Mutating a nanobody against the PTS system fructose IIA component of Clostridium celatum

The starting design is a 112-residue nanobody that sits against a largely helical patch of the PTS system fructose IIA component from Clostridium celatum. All structures and changes in binding described here are computed, not measured in the laboratory.

Target: MVGFIITGHGNFASGLYSACKMLIGERENIEVVDYIDSEKVYDLDKKISSAISNLYGKCEKIIIFCDMINGSPFKRCMVRCIREPNKFYVLTGVNVPILIESISIAENGGNCDSIIEYIKNLFPNTLVEGISKLRDEMKEYEII

Starting nanobody: EVQLVESGGGLVQAGGSLRLSCVASGIDLDDDLNAWYRQPPGNERDWVATIVDDETDYADSVKGRFTVSRDNAKNTLYLQMNSLEPEDTATYYCWDLSANIWGQGTLVTVSS

The predicted pose of the binder on its target:
Amino acid sequence: MVGFIITGHGNFASGLYSACKMLIGERENIEVVDYIDSEKVYDLDKKISSAISNLYGKCEKIIIFCDMINGSPFKRCMVRCIREPNKFYVLTGVNVPILIESISIAENGGNCDSIIEYIKNLFPNTLVEGISKLRDEMKEYEII
Amino acid sequence: EVQLVESGGGLVQAGGSLRLSCVASGIDLDDDLNAWYRQPPGNERDWVATIVDDETDYADSVKGRFTVSRDNAKNTLYLQMNSLEPEDTATYYCWDLSANIWGQGTLVTVSS
């Protein structure tokens, strides 16, 4: 079974998962690690290790979603990924649809490679300007 | 342009030592995560060592024999390899996390 860890600065992880829980309910293979203002990198690292421990035995492989590249959450997760690349997968650019689809594929028996391939293709379609089609049509009439 | 260039490889007898260098251009290695990997002949690329801030980490097969370090003034990553064994024969690559780039590699051959 694929496990998930969400981590990031402030309430990124808890906030993102709160939206996910509202839409699809709670899951036991998901851990949340916030990196809050009062903490040091050492405290963050301990919370990441605790999250991994909670998934141990339940999950053979873990996908870790980080808020941004090159921040402390990302770097600390990459230390684990580099040491155990067959167990840990680290990504950024997560949002609600990305998280929900990742969970769905895992529940339907998808492995990490299939999840990552799918969500990489999905990601560009998750940013939508709500009236972009209308704006393009209005510009066409102005030209005429 | 971002580039990593490894050097210092060569032929060495078992028990010997080599020091590999990786010079970065177009990117600053300071405050980054850097790693050494190696690819033995006919095998996949394996992790060797990591440096991030002042923290280092090593694969079990090289721990105690290899030391990774970084000289920020020269923008250069190093791998000191001591007590070399024939199993250490590989092409060695440096890697930078932020740019997600590899060097071209430097060949190390350890003869028995």
């Amino acid at each position: 079974m694929v496990g998930f860890i969400i981590t990031g600065h402030g309430n990124f992880a808890s906030g993102l998962y709160s939206a996910c829980k509202m839409l699809i309910g709670e899951r036991e293979n998901i851990e949340v690690v916030d990196y809050i203002d009062s903490e040091k990198v050492y405290d963050l690292d301990k919370k990441i290790s605790s999250a991994i421990s909670n998934l141990y035995g339940k999950c053979e492989k873990i996908i870790i979603f980080c808020d941004m590249i090159n921040g402390s959450p990302f770097k600390r997760c990459m230390v684990r990924c580099i040491r155990e690349p067959n167990k840990f997968y680290v990504l950024t650019g997560v949002n609600v649809p990305i998280l929900i689809e990742s969970i769905s594929i895992a529940e339907n028996g998808g492995n990490c490679d299939s999840i990552i391939e799918y969500i990489k293709n999905l990601f560009p379609n998750t940013l939508v300007e709500g009236i972009s089609k209308l704006r393009d049509e209005m510009k066409e009439y102005e030209i005429i | 342009e971002v580039q990593l260039v490894e050097s210092g490889g060569g032929l060495v007898q078992a028990g010997g030592s080599l020091r590999l260098s990786c010079v970065a251009s177009g990117i600053d290695l300071d405050d980054d995560l850097n790693a050494w990997y190696r690819q033995p002949p006919g095998n996949e690329r394996d992790w060797v060592a990591t440096i991030v801030d002042d923290e280092t980490d090593y694969a079990d097969s090289v721990k105690g024999r290899f030391t990774v370090s970084r000289d920020n003034a020269k923008n250069t990553l190093y791998l000191q390899m001591n007590s070399l064994e024939p199993e250490d024969t590989a092409t060695y690559y440096c890697w930078d996390l932020s740019a997600n780039i590899w060097g071209q590699g430097t060949l190390v051959t350890v003869s028995s």

Residues are numbered sequentially along each chain, not by an antibody scheme. The nanobody's L33 (CDR1), W47 (framework) and W95 (CDR3) gather around the target's I82, while L97 (CDR3) lies against the target's F74 and M78. Acidic binder residues meet the target's arginines, with E55 pairing with R76, and D57 and D60 with R83. Backbone hydrogen bonds link binder D31 to target K75 and binder Y58 to target R83, and binder S98 hydrogen-bonds to N70 in a target loop. Each trial mutates the working design, meaning the best one so far.

The first trial combines Y58S in CDR2 with N100D in CDR3. Y58 has a backbone hydrogen bond to the target's R83, and N100 has no lasting contact. In the model, binding moves upward, and both mutations are kept. S58 retains the hydrogen bond, and D100 still makes no stable contact. Elsewhere, binder V52 settles against target K75, while binder K63 comes near the like-charged R83. These contacts do not clearly explain the gain, and neither mutation can be credited alone.

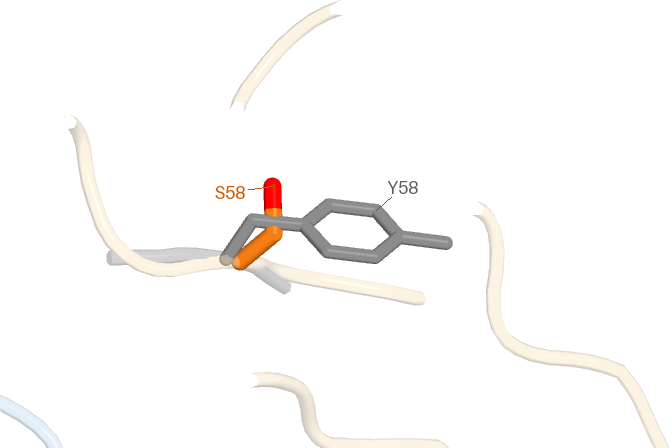
Y58S, with no target residue near enough to draw; close-ups show the old side chain in gray, the new one in orange and target residues in blue. These views use one predicted model apiece and draw its polar contacts as dashes; the text follows the consensus of the predictions, so the two can differ.

Next, L33S changes a CDR1 leucine that now rests on the target's M78 and I82. The predicted affinity falls sharply, and the leucine stays. The model cannot place this variant on the target with confidence. A small, polar serine probably leaves uncovered the hydrophobic surface that leucine buries.

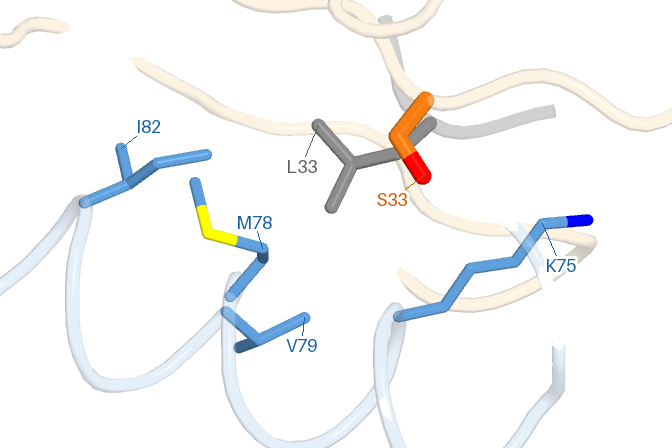
L33S, with target residues K75, M78, V79 and I82.

T50M replaces a CDR2 threonine that only grazes the target's I82. The computed verdict is beneficial, and M50 joins the working design. Methionine reaches across the target's V79, I82 and R83. The binder loses its salt bridges from D53 to R76 and from D60 to R83, along with the hydrogen bond from S58, so filling this space with a long, flexible, nonpolar side chain appears to outweigh those polar links.

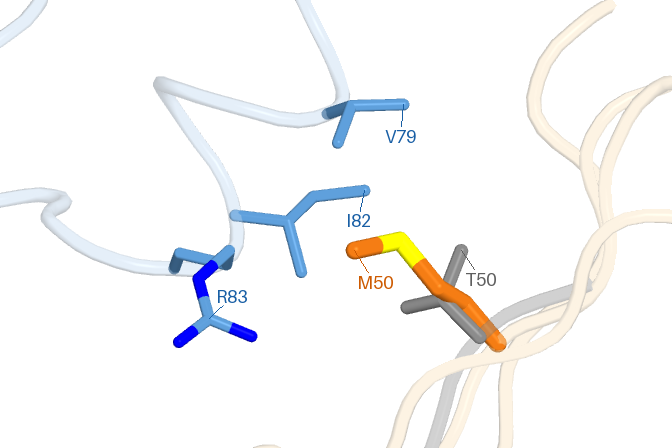
T50M, with target residues V79, I82 and R83.

L97W alters the CDR3 leucine lying against the target's F74, K75 and M78. One would expect this variant to bind far more weakly than the working design, and it is set aside. No reliable bound arrangement emerges. Tryptophan is hydrophobic too, but its broad, rigid ring may not fit the space that leucine occupies.

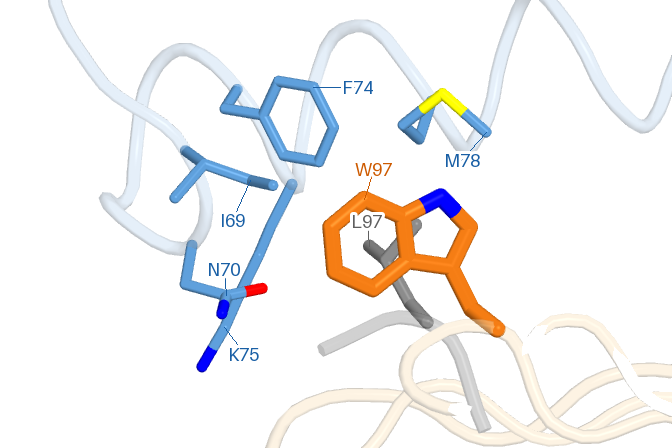
L97W, with target residues I69, N70, F74, K75 and M78.

E55D shortens the CDR2 side chain that forms a salt bridge with the target's R76. The mutation has a neutral influence on predicted binding, so E55 remains. Aspartate keeps the bridge, and binder D53 again pairs with R76. Either acid seems able to reach this flexible arginine.

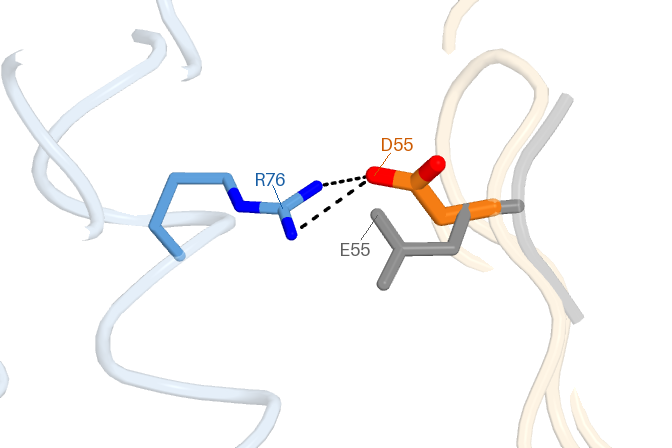
E55D, with target residue R76.

The next trial pairs S58N with S98N. S58 now only brushes the target's R83, and S98 hydrogen-bonds to the target's N70. Modelled binding moves neither up nor down, and both serines stay. N58 has no stable contact, N98 keeps the hydrogen bond while also leaning on N70, and the bridge from binder D53 to R76 reappears. Exchanging one small polar residue for another apparently changes little, although the two effects cannot be separated.

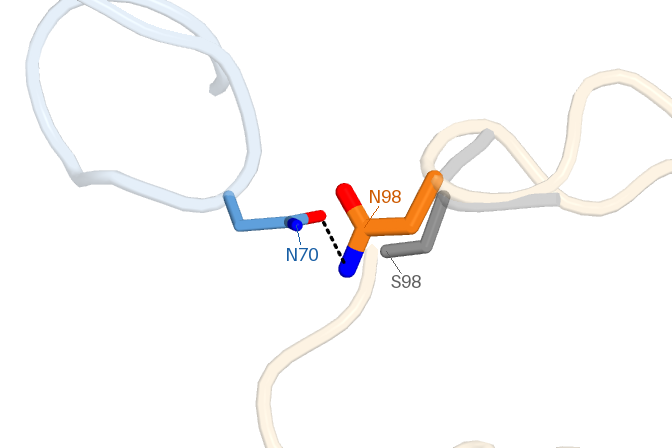
S98N, with target residue N70.

S98F puts an aromatic ring in place of that same serine and its hydrogen bond to N70. The computed affinity rises, and F98 is carried forward. The ring lies against the target's I69, N70 and K75, and binder D53 regains its bridge to R76. Because that bridge also returned in the two preceding trials without benefit, the broader packing is the likelier cause. The carbon stem of a lysine can support a ring even though its tip is charged.

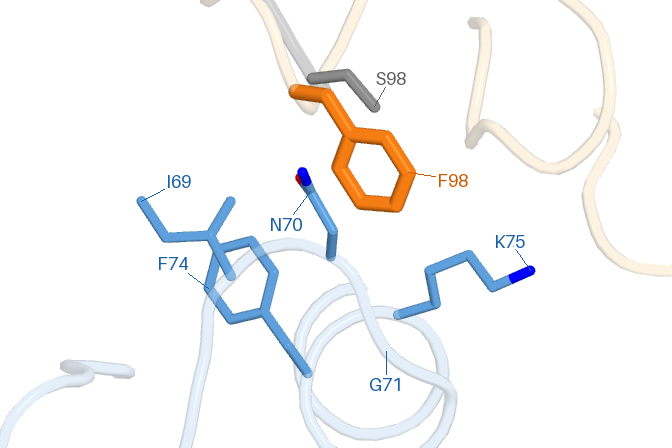
S98F, with target residues I69, N70, G71, F74 and K75.

V52P changes the CDR2 valine that rests on the target's K75. The model judges it strongly detrimental, and valine is retained. Proline makes only glancing contact with the target's R76 and V79. Binder L33 picks up M78 and V79, but D31 and D53 lose their links to K75, and E55 loses R76. Proline restricts the backbone and lacks an amide hydrogen, so it may reshape the loop and displace its neighbors.

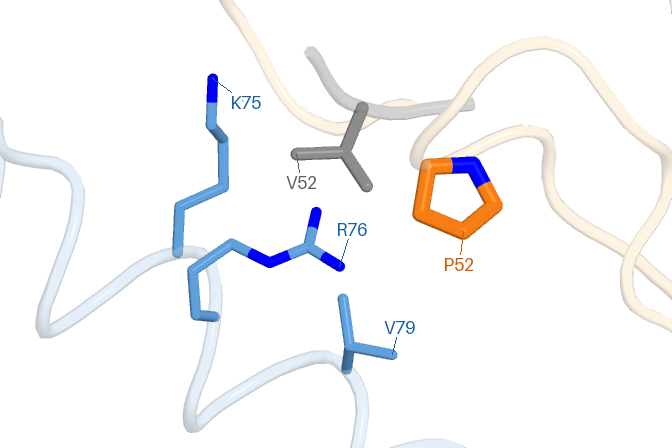
V52P, with target residues K75, R76 and V79.

W95I replaces a CDR3 tryptophan that by now touches the target's M78 and I82 only lightly. This variant is expected to bind much less tightly and is dropped. I95 makes no lasting contact, binder L97 gains I82 but loses F74 and K75, and the bridge from D53 to R76 disappears. The tryptophan may therefore act as a prop that holds L97 in position, a role that its direct contacts would not reveal.

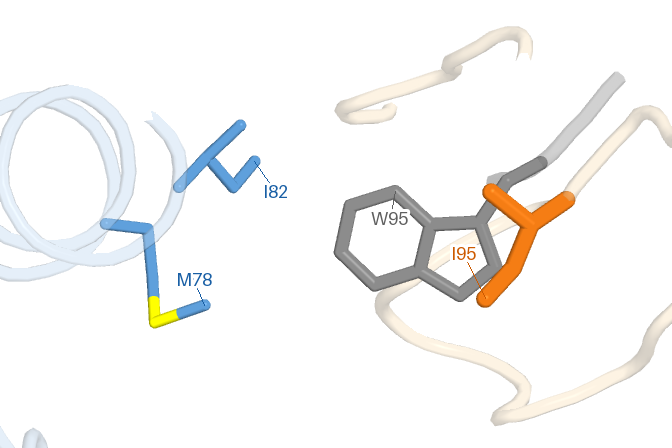
W95I, with target residues M78 and I82.

E55L removes a binder charge that pairs with the target's R76 but also lies near the target's acidic D45. The effect on predicted binding is neutral, and the working design keeps E55. Leucine rests on the target's V79 instead. New packing and relief from repulsion may offset the lost salt bridge, which is evidently dispensable in the model.

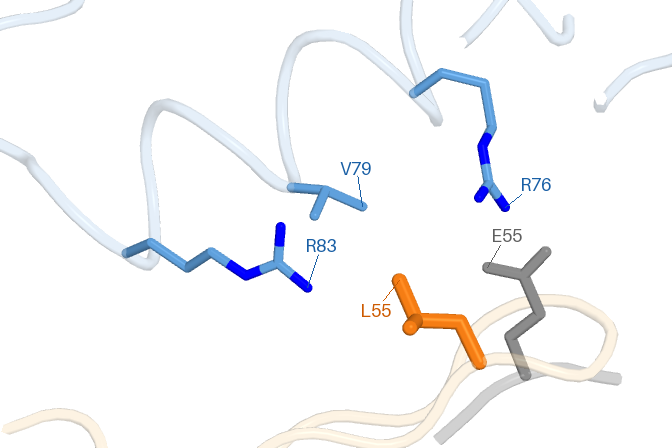
E55L, with target residues R76, V79 and R83.

V52R returns to the valine beside the target's K75. Modelled binding drops steeply, and the mutation is not kept. The variant has no well-defined position on the target. Arginine is much longer than valine and brings a positive charge toward K75 and R76, so crowding and repulsion are both plausible.

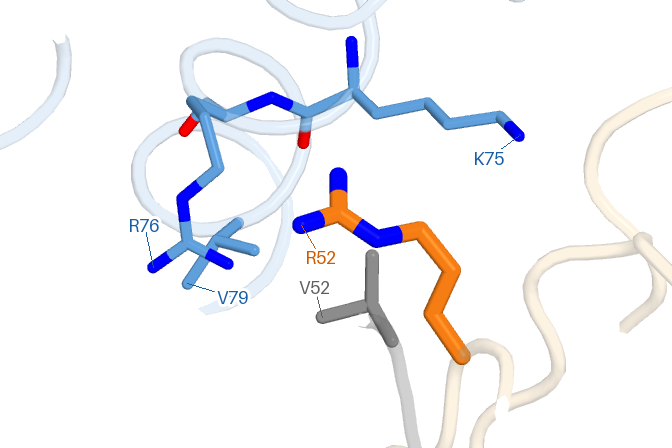
V52R, with target residues K75, R76 and V79.

D31E lengthens a CDR1 residue that has a backbone hydrogen bond to the target's K75. The predicted affinity stays about level, so D31 remains. The hydrogen bond persists, and binder L33 gains contact with K75. A bond made through the backbone probably depends little on side-chain length.

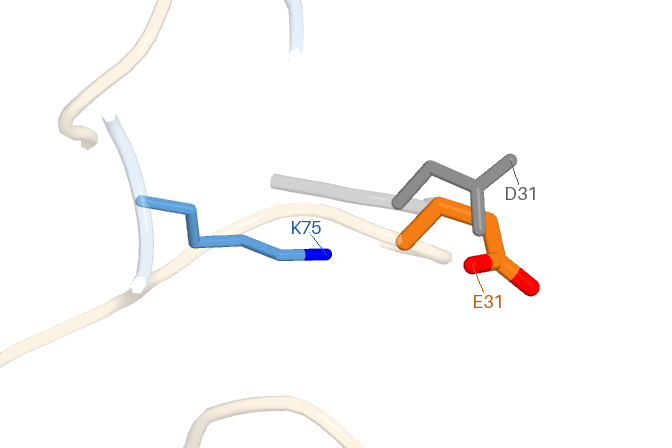
D31E, with target residue K75.

D31G and L97T are then tried together, changing both that aspartate and the leucine against the target's F74, K75 and M78. The computed result is detrimental, and neither is adopted. G31 keeps the backbone bond, while T97 trades leucine's packing for a hydrogen bond to the target's N70. Binder D32 also bonds to N70 and L33 meets M78, but F98 loses N70 and K75, and D53 loses R76. Lost CDR3 packing is a likely cause, though the glycine may contribute.

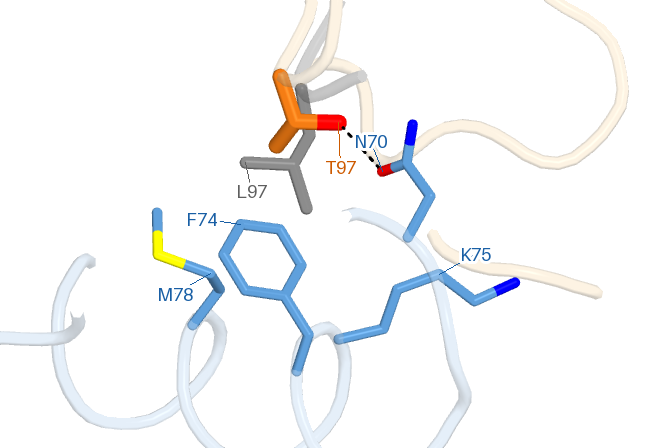
L97T, with target residues N70, F74, K75 and M78.

V52W places a large, uncharged ring where valine meets the target's K75. One would expect far weaker binding, and V52 stays. The model finds no convincing way to seat this variant. Together with proline and arginine, the result suggests that the position needs a compact side chain that leaves the backbone undisturbed.

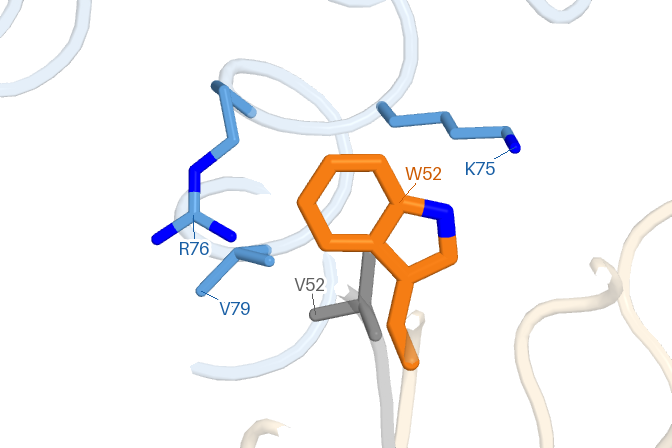
V52W, with target residues K75, R76 and V79.

L97V shortens the leucine on the target's F74, K75 and M78 by one carbon. This strongly disfavors binding in the model, and L97 is retained. Valine still touches F74 and M78 but no longer K75, while binder L33 gains M78 and D53 loses R76. With larger and smaller replacements both faring poorly, leucine's particular reach and shape seem to matter. The contacts do not explain why the threonine double mutant suffers less.

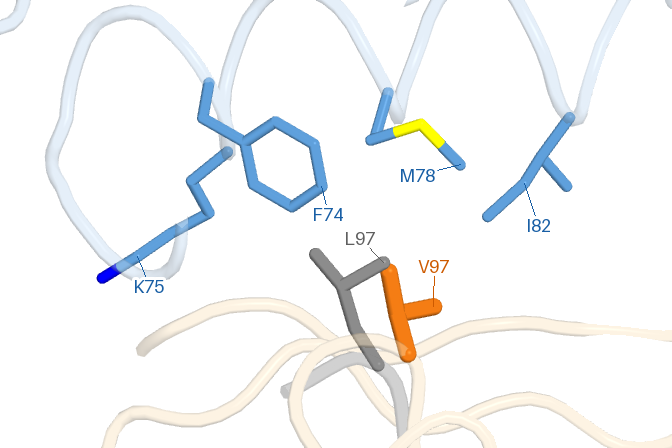
L97V, with target residues F74, K75, M78 and I82.

The best design overall carries T50M, Y58S, S98F and N100D. It is predicted to bind far better than the starting nanobody, and its interface is modelled with confidence.

Final nanobody: EVQLVESGGGLVQAGGSLRLSCVASGIDLDDDLNAWYRQPPGNERDWVAMIVDDETDSADSVKGRFTVSRDNAKNTLYLQMNSLEPEDTATYYCWDLFADIWGQGTLVTVSS

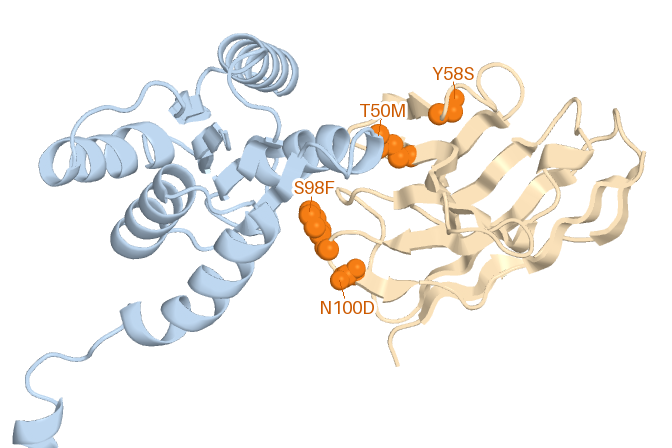
The final complex, with the target in pale blue, the binder in pale orange and side chains that differ from the start as orange spheres.

The predictions favor a binder that covers this target's nonpolar surface with closely fitted side chains. Binder L33, W47 and a long methionine at 50 surround the target's I82, with M50 extending to V79 and R83. Leucine at 97 suits F74, K75 and M78, apparently supported by W95, and an aromatic ring at 98 covers I69, N70 and K75. Position 52 favors a compact valine against K75.

Acidic binder residues complement the target's positive charges, D53 at K75 and R76 and D57 at R83, but the model tolerates aspartate or leucine at 55 and glutamate at 31. It disfavors a small polar residue at 33, proline or bulky side chains at 52, a smaller residue at 95, and either enlarging or shortening the leucine at 97.